# Mutating an antibody Fv against bacterial ferredoxin III

The target, ferredoxin III: MAALTFTTRDGSPWTPSYLDTIDPETCIGCGRCVKVCARDVIELKGINEDDEMCDPFDDDEEIVRKISTVANGGDCVGCGACATVCGTSAQSHVTVEAAA

The starting Fv, with its heavy chain (HC) and light chain (LC) each numbered sequentially: VH: EVQLQQSGAELVRPGASVKLSCTASGFTFDREYIHWVKQRPEQGLEWIGRIIPDKGTARYAPKFQDKATITADTSSNTAYLQLSSLTSEDTAVYYCTRTHIGFLGRVPYWGQGTTLTVSS VL: DIQMTQTTSSLSASLGDRVTISCRASQDVYKYLNWYQQKPDGTVKLLIYYSSRLRSGVPSRFSGSGSGTDYSLTISNLEQEDIATYFCQQNYKKPLTFGGGTKVEIK

Computed backbone of the complex, before any changes:
């Protein structure tokens, strides 16, 4: 099955690579990918002292770490901006198969 | 090298209490969770609870809330599991495990296990 | 509590076989799913975290996949040292819970 491919404005082929996962072990929680995504695909989460996920901005939580999560993966258009800004290589991206 | 060294096998009578120990080497207890896990023969693993040794705060699975007490002594890098009112259902291998705070409780480092036998 | 179910309690396979072990959660665990290997001597090692991420030092013949409630561990080329019991474990929500285990034997 061939990957879903489009053409750019000048006719060059472009095969989008969509955000699949963000490794919670290697993510440093910098939030750059959240800020650069125009489609709200990515959400920042806090991890508290009880080792539970929580709102990263909740003043009542003792936040020990932050991670980015894929919240709305179906809204991804495969632009690649999040991969460009990720400094820890936490992200994986995949192509999708073209419809038959 | 990270190691968790557990105390030796125990044989105890029903109704008694027992205290199992787990001593860390190769790291200090700062910013760590120590978990305890129970395994009965031919059965899966059950998470008992965990402690943050620096704070002394412990959390338990509901099933073990009235059975187990987890404590730690940071000066000796040792965590403890105390089990009370022992019955035959407490016969199992008990593991201590360790992970850094903030990694949602996946447990990469395991002790060798301590066998507890409760028998009249 | 989130129940973790491994419906296959044991399986037999030949050396070199592709072996797949399944795990089902009673609710979505959002890929917060880990795989452990317990050798016959009782030694336990973490193999896979976050559904599909291979722990450093684990042979590449091990792989994990899945999402939602359905997850699997695959051994692409079974070796003698892979005789063990394999457990899944969710770390999405406390209490942490494990599957019942799948024992892999050589036939």
């Amino acid at each position: 099955m061939a990957a879903l491919t489009f053409t750019t404005r000048d006719g060059s082929p472009w095969t989008p690579s969509y955000l699949d996962t963000i490794d919670p072990e290697t993510c440093i929680g910098c939030g750059r990918c959240v800020k650069v995504c125009a489609r709200d695909v990515i959400e920042l989460k806090g991890i508290n002292e009880d080792d539970e996920m929580c709102d990263p901005f909740d003043d009542d939580e003792e936040i020990v770490r932050k991670i980015s999560t894929v919240a709305n993966g179906g809204d991804c258009v495969g632009c690649g901006a999040c991969a460009t800004v990720c400094g820890t290589s936490a992200q994986s991206h995949v192509t999708v198969e073209a419809a038959a | 090298e990270v190691q968790l060294q557990q105390s030796g096998a125990e044989l105890v009578r029903p109704g008694a209490s027992v205290k199992l120990s787990c001593t860390a080497s190769g790291f200090t207890f700062d910013r760590e969770y120590i978990h305890w896990v129970k395994q009965r023969p031919e059965q899966g693993l059950e998470w008992i609870g965990r402690i943050i040794p620096d704070k002394g705060t412990a959390r338990y699975a509901p099933k073990f809330q009235d059975k187990a007490t987890i404590t730690a002594d940071t000066s000796s890098n040792t965590a403890y599991l105390q089990l009370s009112s022992l019955t035959s259902e407490d016969t199992a291998v008990y593991y201590c495990t360790r992970t850094h705070i903030g990694f949602l409780g996946r447990v990469p480092y395991w002790g060798q296990g301590t066998t507890l036998t409760v028998s009249s | 509590d989130i129940q973790m179910t491994q419906t296959t309690s044991s399986l037999s396979a030949s050396l070199g076989d592709r072996v797949t072990i399944s795990c089902r959660a009673s609710q979505d665990v959002y890929k917060y799913l880990n795989w452990y290997q317990q050798k016959p001597d009782g030694t336990v090692k973490l193999l896979i975290y976050y559904s599909s991420r291979l722990r450093s030092g684990v042979p590449s013949r091990f792989s994990g996949s899945g999402s939602g409630t359905d997850y699997s561990l695959t051994i692409s080329n079974l070796e003698q040292e892979d005789i063990a019991t394999y457990f899944c474990q969710q770390n999405y929500k406390k209490p942490l819970t494990f599957g019942g285990g799948t024992k892999v034997e050589i036939k």

Every structure and verdict on binding here comes from computation rather than measurement.

## HC Gly102Arg/LC Tyr50Lys

The HC Gly102Arg/LC Tyr50Lys variant was predicted to bind far worse than the starting design, which remained the template, or best design so far. In CDR-H3, HC Gly102 had hydrogen-bonded through its backbone to target Asp51 and Arg65, while LC Tyr50 in CDR-L2 lay against target Thr21 and Pro24. The variant could not be placed reliably, so crowding at the glycine and loss of the ring were both possible causes.

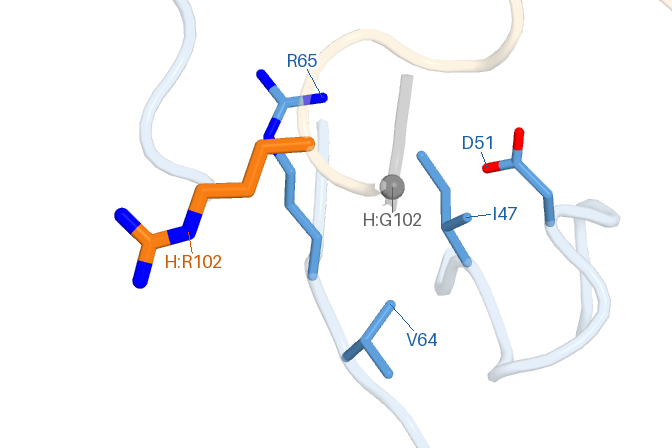
HC Gly102Arg laid onto the template's pose near target Ile47, Asp51, Val64 and Arg65, with the old side chain gray, the new one orange and target residues blue. Only one of the repeated predictions is pictured each time, with dashes for its possible hydrogen bonds; a bond that most other predictions lack is treated as absent in the text.

## HC Tyr33His/HC Phe103Tyr

When introduced together, HC Tyr33His/HC Phe103Tyr improved predicted binding, and this variant became the template. In CDR-H1, HC His33 kept the tyrosine's hydrogen bond to the backbone of target Glu49, but gave up its Asp51 contacts and rested against Asp50. HC Tyr103 preserved the phenylalanine's packing on target Glu25 and Arg65 and its backbone bond to Asp51. HC Ile101 also reached target Glu49. Both new rings may suit this polar surface, though their contributions could not be separated.

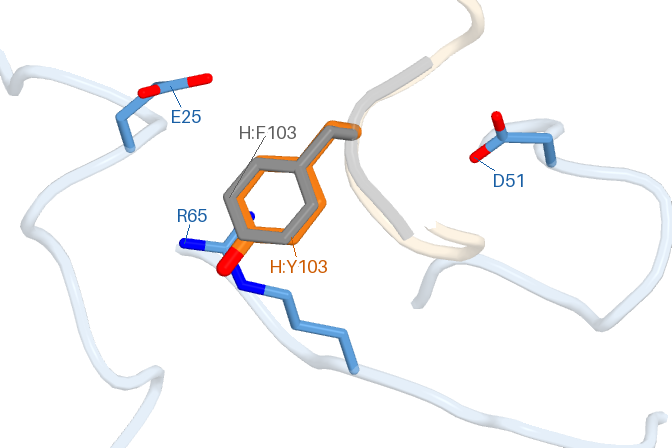
HC Phe103Tyr with target Glu25, Asp51 and Arg65.

## HC Gly102Tyr

Relative to the template, HC Gly102Tyr made the Fv a far poorer predicted binder. No dependable pose emerged to compare with the glycine's backbone bonds to target Asp51 and Arg65. This mutation was sufficient alone, suggesting that the loop needs glycine's small size or backbone freedom to approach so closely.

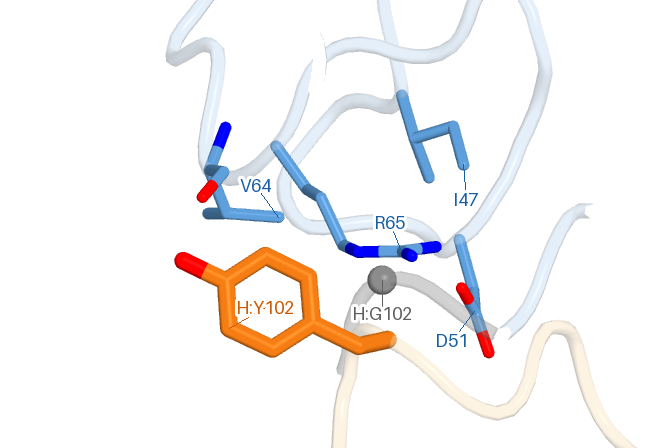
HC Gly102Tyr laid onto the template's pose near target Ile47, Asp51, Val64 and Arg65.

## HC Ile101Phe/HC Leu104Phe

The HC Ile101Phe/HC Leu104Phe variant was dropped, with far worse predicted binding. HC Ile101 had touched target Glu49 and Val64, and HC Leu104 had nestled against Ile47, Glu52 and Met53 while its backbone bonded to Asp51. The variant's placement was uncertain. Phenylalanine is hydrophobic too, but one or both rigid rings may have been too bulky.

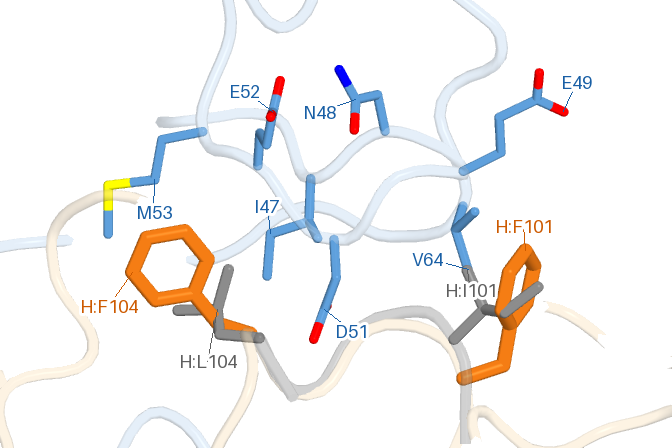
HC Leu104Phe and HC Ile101Phe with target residues including Ile47, Glu49, Met53 and Val64.

## HC Gly102Trp/LC Tyr32Ile

Introducing HC Gly102Trp/LC Tyr32Ile severely impaired predicted binding. HC Trp102 found packing against target Pro24, Ile47, Asp51 and Ile67 and kept the backbone bond to Asp51, but lost the one to Arg65. Its neighbors suffered: HC Ile101 left target Glu49 and Val64, and HC Tyr103 lost its bond to Asp51. In CDR-L1, LC Ile32 only grazed target Met53, where the tyrosine had packed. The indole apparently made its contacts at the loop's expense.

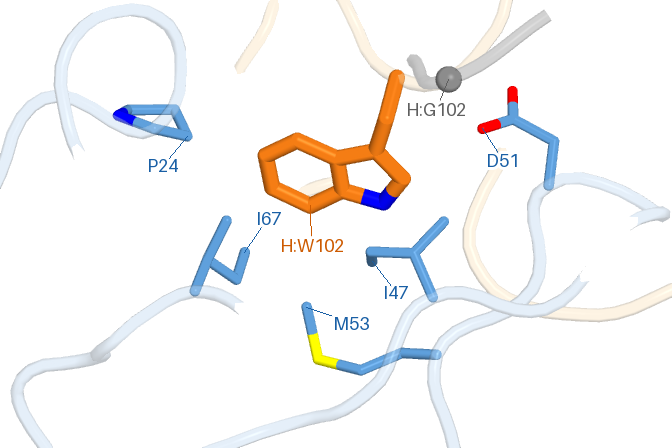
HC Gly102Trp, with the old binder laid onto the new pose, near target Pro24, Ile47, Asp51, Met53 and Ile67.

## LC Tyr32Phe/LC Tyr49Phe

Compared with the template, LC Tyr32Phe/LC Tyr49Phe gave a poorer predicted binder. Each mutation removed a hydroxyl. LC Phe32 stayed on target Met53 and added Pro24, while the framework residue LC Phe49 kept target Glu25 but lost Asp23. A wholly nonpolar ring may be a poor neighbor for those carboxylates, but with new contacts also appearing elsewhere, the cause was unclear.

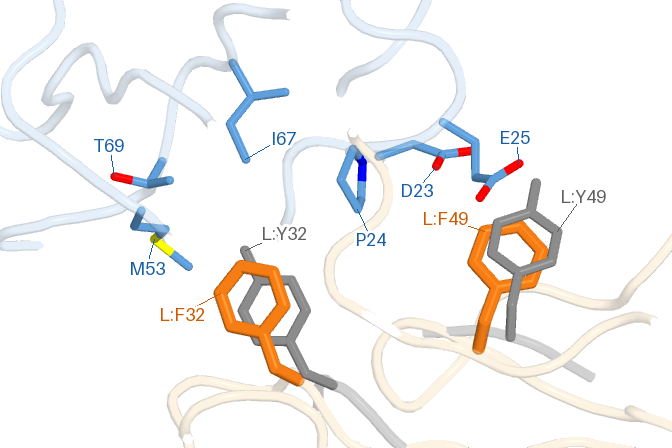
LC Tyr32Phe and LC Tyr49Phe with target residues including Asp23, Pro24, Glu25 and Met53.

## LC Tyr49Asn

The LC Tyr49Asn variant was predicted to bind better and became the template. The tyrosine had packed against target Asp23 and Glu25, whereas the asparagine both touched and hydrogen-bonded to Glu25. LC Arg55 gained a salt bridge to the same glutamate, and LC Arg53 took up packing there as HC Arg106 gave it up. The short amide probably helped by donating a hydrogen bond and leaving room for positive charges around the carboxylate.

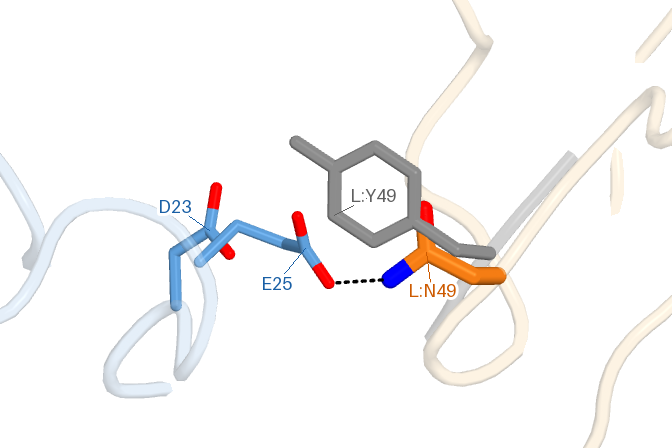
LC Tyr49Asn with target Asp23 and Glu25.

## HC Arg106Leu/LC Asn49Gly

Once in the template, HC Arg106Leu/LC Asn49Gly weakened predicted binding, and the pair was discarded. Both mutations took partners away from target Glu25. HC Leu106 merely brushed it where the arginine had formed a salt bridge, and LC Gly49 made no lasting contact in place of the amide's hydrogen bond. Either loss could have left the carboxylate less well satisfied.

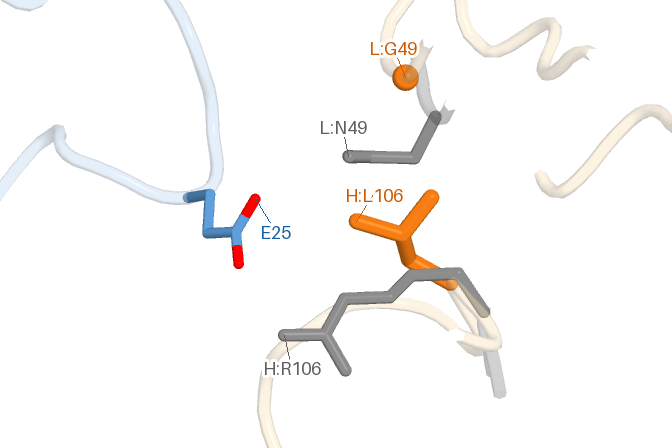
HC Arg106Leu and LC Asn49Gly with target Glu25.

## HC Leu104Tyr/LC Tyr32Ser

Against the template, HC Leu104Tyr/LC Tyr32Ser produced a far poorer predicted binder. HC Tyr104 still reached target Ile47 and Met53 and added packing on Pro24 and Asp51, but lost the leucine's Glu52 contact and backbone bond to Asp51. LC Ser32 no longer reached target Met53. The larger ring may have displaced the CDR-H3 backbone, although the missing LC ring could matter as well.

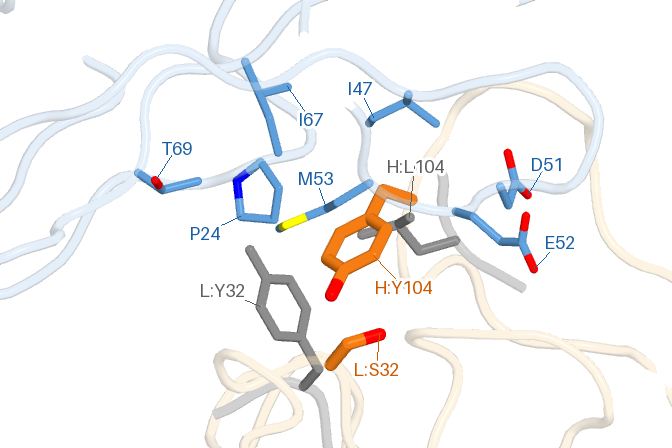
HC Leu104Tyr and LC Tyr32Ser with target residues including Pro24, Ile47, Asp51 and Met53.

## HC Tyr103Thr/HC Leu104Tyr

The HC Tyr103Thr/HC Leu104Tyr variant was also set aside, with far weaker predicted binding. Both new residues made only glancing contact with target Asp51. Their predecessors' backbone bonds to it were gone, along with packing on target Glu25, Arg65, Ile47, Glu52 and Met53. New salt bridges from HC Arg59 to target Glu52 and LC Lys31 to target Asp20 did not compensate, suggesting that the fit of CDR-H3 mattered more.

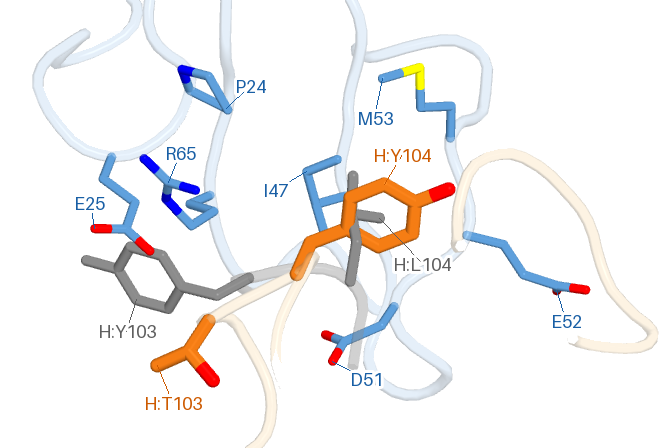
HC Leu104Tyr and HC Tyr103Thr with target residues including Glu25, Ile47, Asp51, Met53 and Arg65.

## HC His33Arg/HC Gly102Tyr

Adding HC His33Arg/HC Gly102Tyr sharply reduced predicted binding. The template's HC His33 had contacted target Glu49, Asp50 and Asp51, and HC Gly102 had bonded to Asp51 and Arg65, but the variant had no trustworthy pose. Arginine might seem suited to that acidic stretch. Since HC Gly102Tyr had already been damaging alone, this result said little about it.

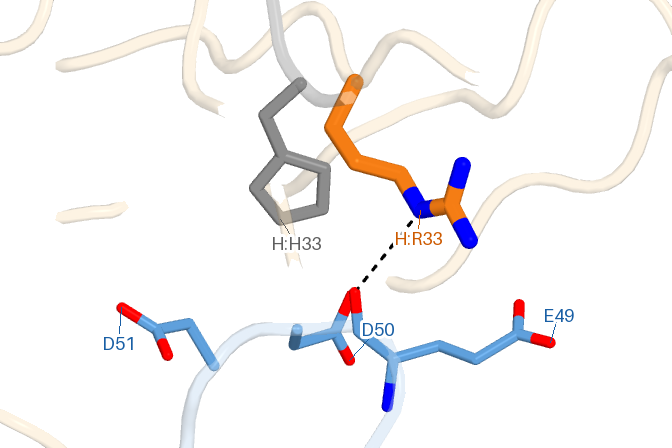
HC His33Arg with target Glu49, Asp50 and Asp51.

## HC Tyr103Leu/LC Tyr50Lys

Relative to the template, HC Tyr103Leu/LC Tyr50Lys left the Fv a far poorer predicted binder, with no clear position on the target. The mutations removed the HC ring that lay against target Glu25 and Arg65 and the LC ring on target Thr21 and Pro24. Flat aromatic faces may cover these patches better than branched or flexible chains, though neither mutation was tested alone.

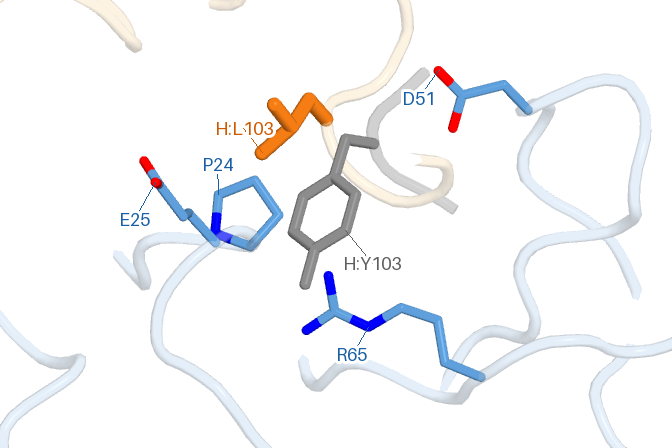
HC Tyr103Leu with target Pro24, Glu25, Asp51 and Arg65.

## HC Gly105Ile/LC Tyr32His

The HC Gly105Ile/LC Tyr32His variant was rejected, being predicted to bind far worse. LC His32 preserved the tyrosine's packing on target Met53. HC Ile105, however, lost the glycine's backbone bond to target Asp51 without gaining a stable contact, and HC Leu104 came away from Glu52 and Met53. Distortion of the loop by a branched side chain seemed the likelier explanation.

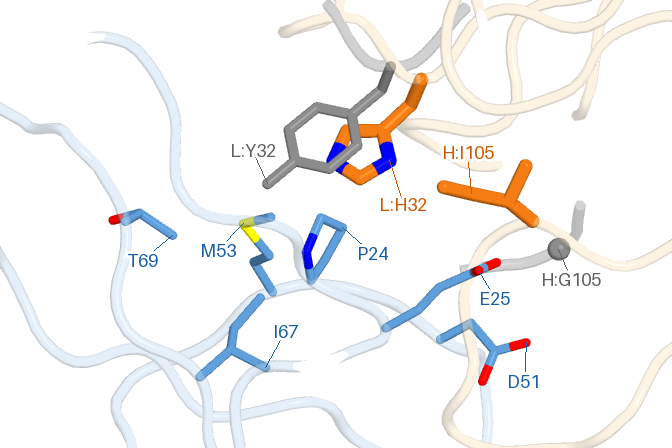
LC Tyr32His and HC Gly105Ile with target residues including Glu25, Asp51 and Met53.

## HC His33Tyr/HC Arg106Glu

When introduced, HC His33Tyr/HC Arg106Glu greatly impaired predicted binding. HC Tyr33 recovered its original bonds to the backbone of target Glu49 and Asp51, giving up the histidine's Asp50 contact. HC Glu106 replaced the salt bridge to target Glu25 with a negative charge close beside it. Repulsion was the probable main cost, though the reversion may have contributed.

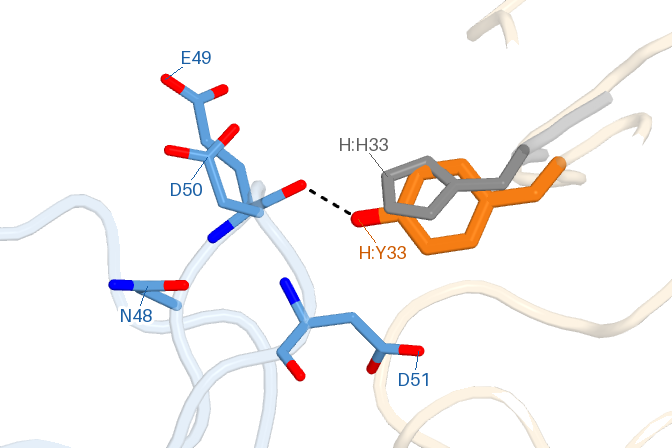
HC His33Tyr with target Asn48, Glu49, Asp50 and Asp51.

## LC Tyr50Gly/LC Lys94Ser

Next to the template, LC Tyr50Gly/LC Lys94Ser made a weaker predicted binder. LC Gly50 lost target Pro24 and scarcely reached Thr21, and neighboring LC Asn49 let go of Glu25. In CDR-L3, LC Ser94 hydrogen-bonded to target Glu52, replacing the lysine's packing there and its bond to the Asp51 backbone. That new bond apparently could not offset losing a ring and a positive charge.

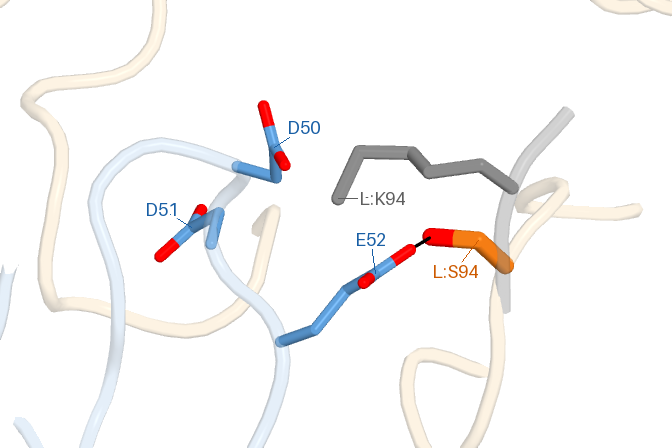
LC Lys94Ser with target Asp50, Asp51 and Glu52.

## HC Arg106Lys

The HC Arg106Lys variant was predicted to bind worse and was not kept. Lysine maintained the salt bridge to target Glu25. LC Asn49 stopped packing on that residue, while LC Tyr50 gained contacts with target Ile22 and Asp23, so the contacts gave no clear explanation. Arginine's broad guanidinium group may organize this site better than a single amine.

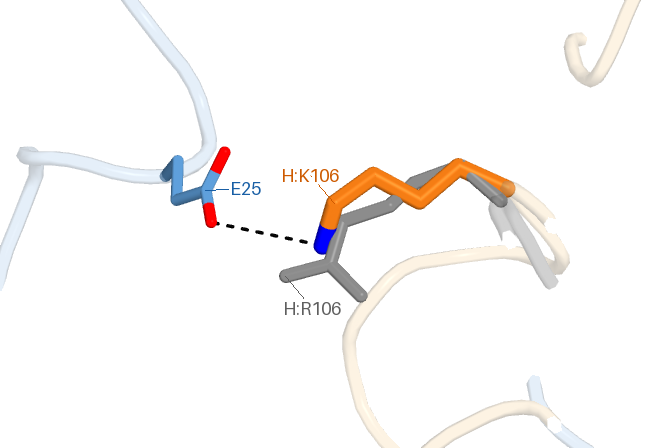
HC Arg106Lys with target Glu25.

## HC Ile52Tyr/LC Lys31Arg

Bringing in HC Ile52Tyr/LC Lys31Arg strengthened predicted binding, making this variant the template. In CDR-H2, HC Tyr52 packed on target Glu49 as the isoleucine had. In CDR-L1, LC Arg31 kept the lysine's contact with target Thr21 and added a salt bridge to Asp20. That bridge plausibly helped, but the lysine had formed it in several poorer variants, and the tyrosine's broader face may have contributed too.

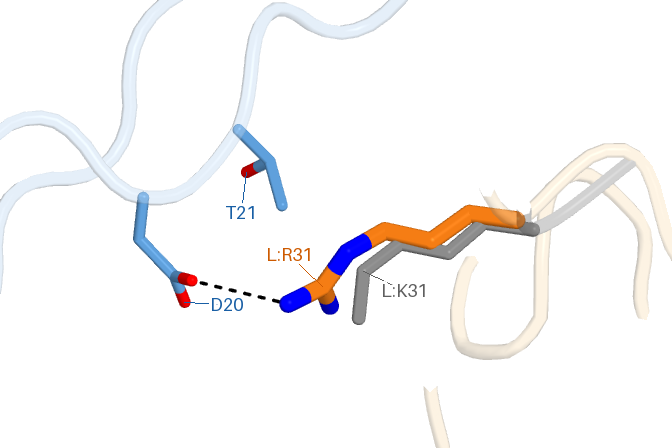
LC Lys31Arg with target Asp20 and Thr21.

## LC Arg53Lys/LC Lys94Tyr

Relative to the new template, LC Arg53Lys/LC Lys94Tyr gave a poorer predicted binder. In CDR-L2, LC Lys53 formed salt bridges to both target Asp23 and Glu25 but lost the arginine's packing on them, and LC Asn49 lost its bond to Glu25. LC Tyr94 stayed against target Glu52 and added packing on Asp50, while its hydrogen bond moved from the Asp51 backbone to that of Asp50. Disturbance around Glu25 or the lost charge at LC position 94 could explain the decline.

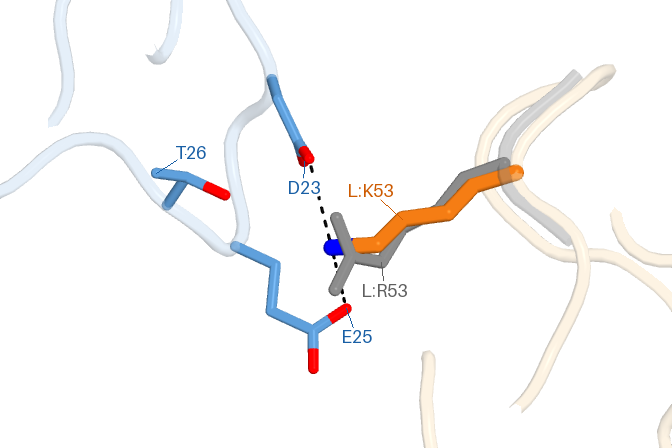
LC Arg53Lys with target Asp23, Glu25 and Thr26.

## The resulting Fv

The best design carried HC Tyr33His/HC Ile52Tyr/HC Phe103Tyr/LC Lys31Arg/LC Tyr49Asn. It had a confidently modelled interface and was predicted to bind far better than the start.

Its sequence: VH: EVQLQQSGAELVRPGASVKLSCTASGFTFDREHIHWVKQRPEQGLEWIGRIYPDKGTARYAPKFQDKATITADTSSNTAYLQLSSLTSEDTAVYYCTRTHIGYLGRVPYWGQGTTLTVSS VL: DIQMTQTTSSLSASLGDRVTISCRASQDVYRYLNWYQQKPDGTVKLLINYSSRLRSGVPSRFSGSGSGTDYSLTISNLEQEDIATYFCQQNYKKPLTFGGGTKVEIK

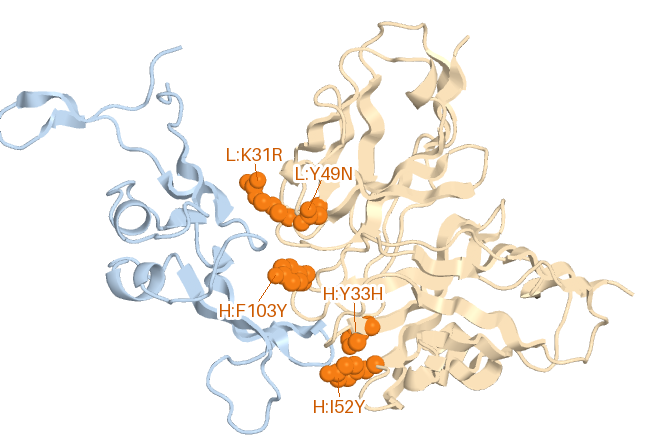
The whole final complex, with the target pale blue, the binder pale orange and side chains that differ from the start as orange spheres.

## What ferredoxin III wants from a binder

The predictions favor a close-fitting CDR-H3 whose backbone, from HC position 102 to 105, hydrogen-bonds to target Asp51. That means glycine at HC 102 and probably 105, an aromatic ring at 103 against target Glu25 and Arg65, and aliphatic side chains at 101 and 104 against target Val64, Ile47 and Met53.

Around that loop, they favor positive charges and hydrogen-bond donors facing the target's acids. Target Glu25 was best served by HC Arg106 with LC Asn49, Arg53 and Arg55. LC Arg53 also paired with target Asp23, and LC Arg31 with Asp20. Target Glu49 and Asp50 met HC His33, Arg50, Tyr52, Lys55 and Arg59, while LC Lys94 reached the target's Asp51 backbone. LC Tyr32 and Tyr50 covered target Thr21, Pro24 and Met53.

The predictions argue against bulk at the CDR-H3 glycines, rings at HC 104, stripping the LC rings at 32 and 50, and an acid beside target Glu25. Even lysine fell short of arginine at HC 106. Many of these preferences rest on paired mutations, and the firmest, each isolated by a single mutation, are HC Gly102, HC Arg106 and LC Asn49.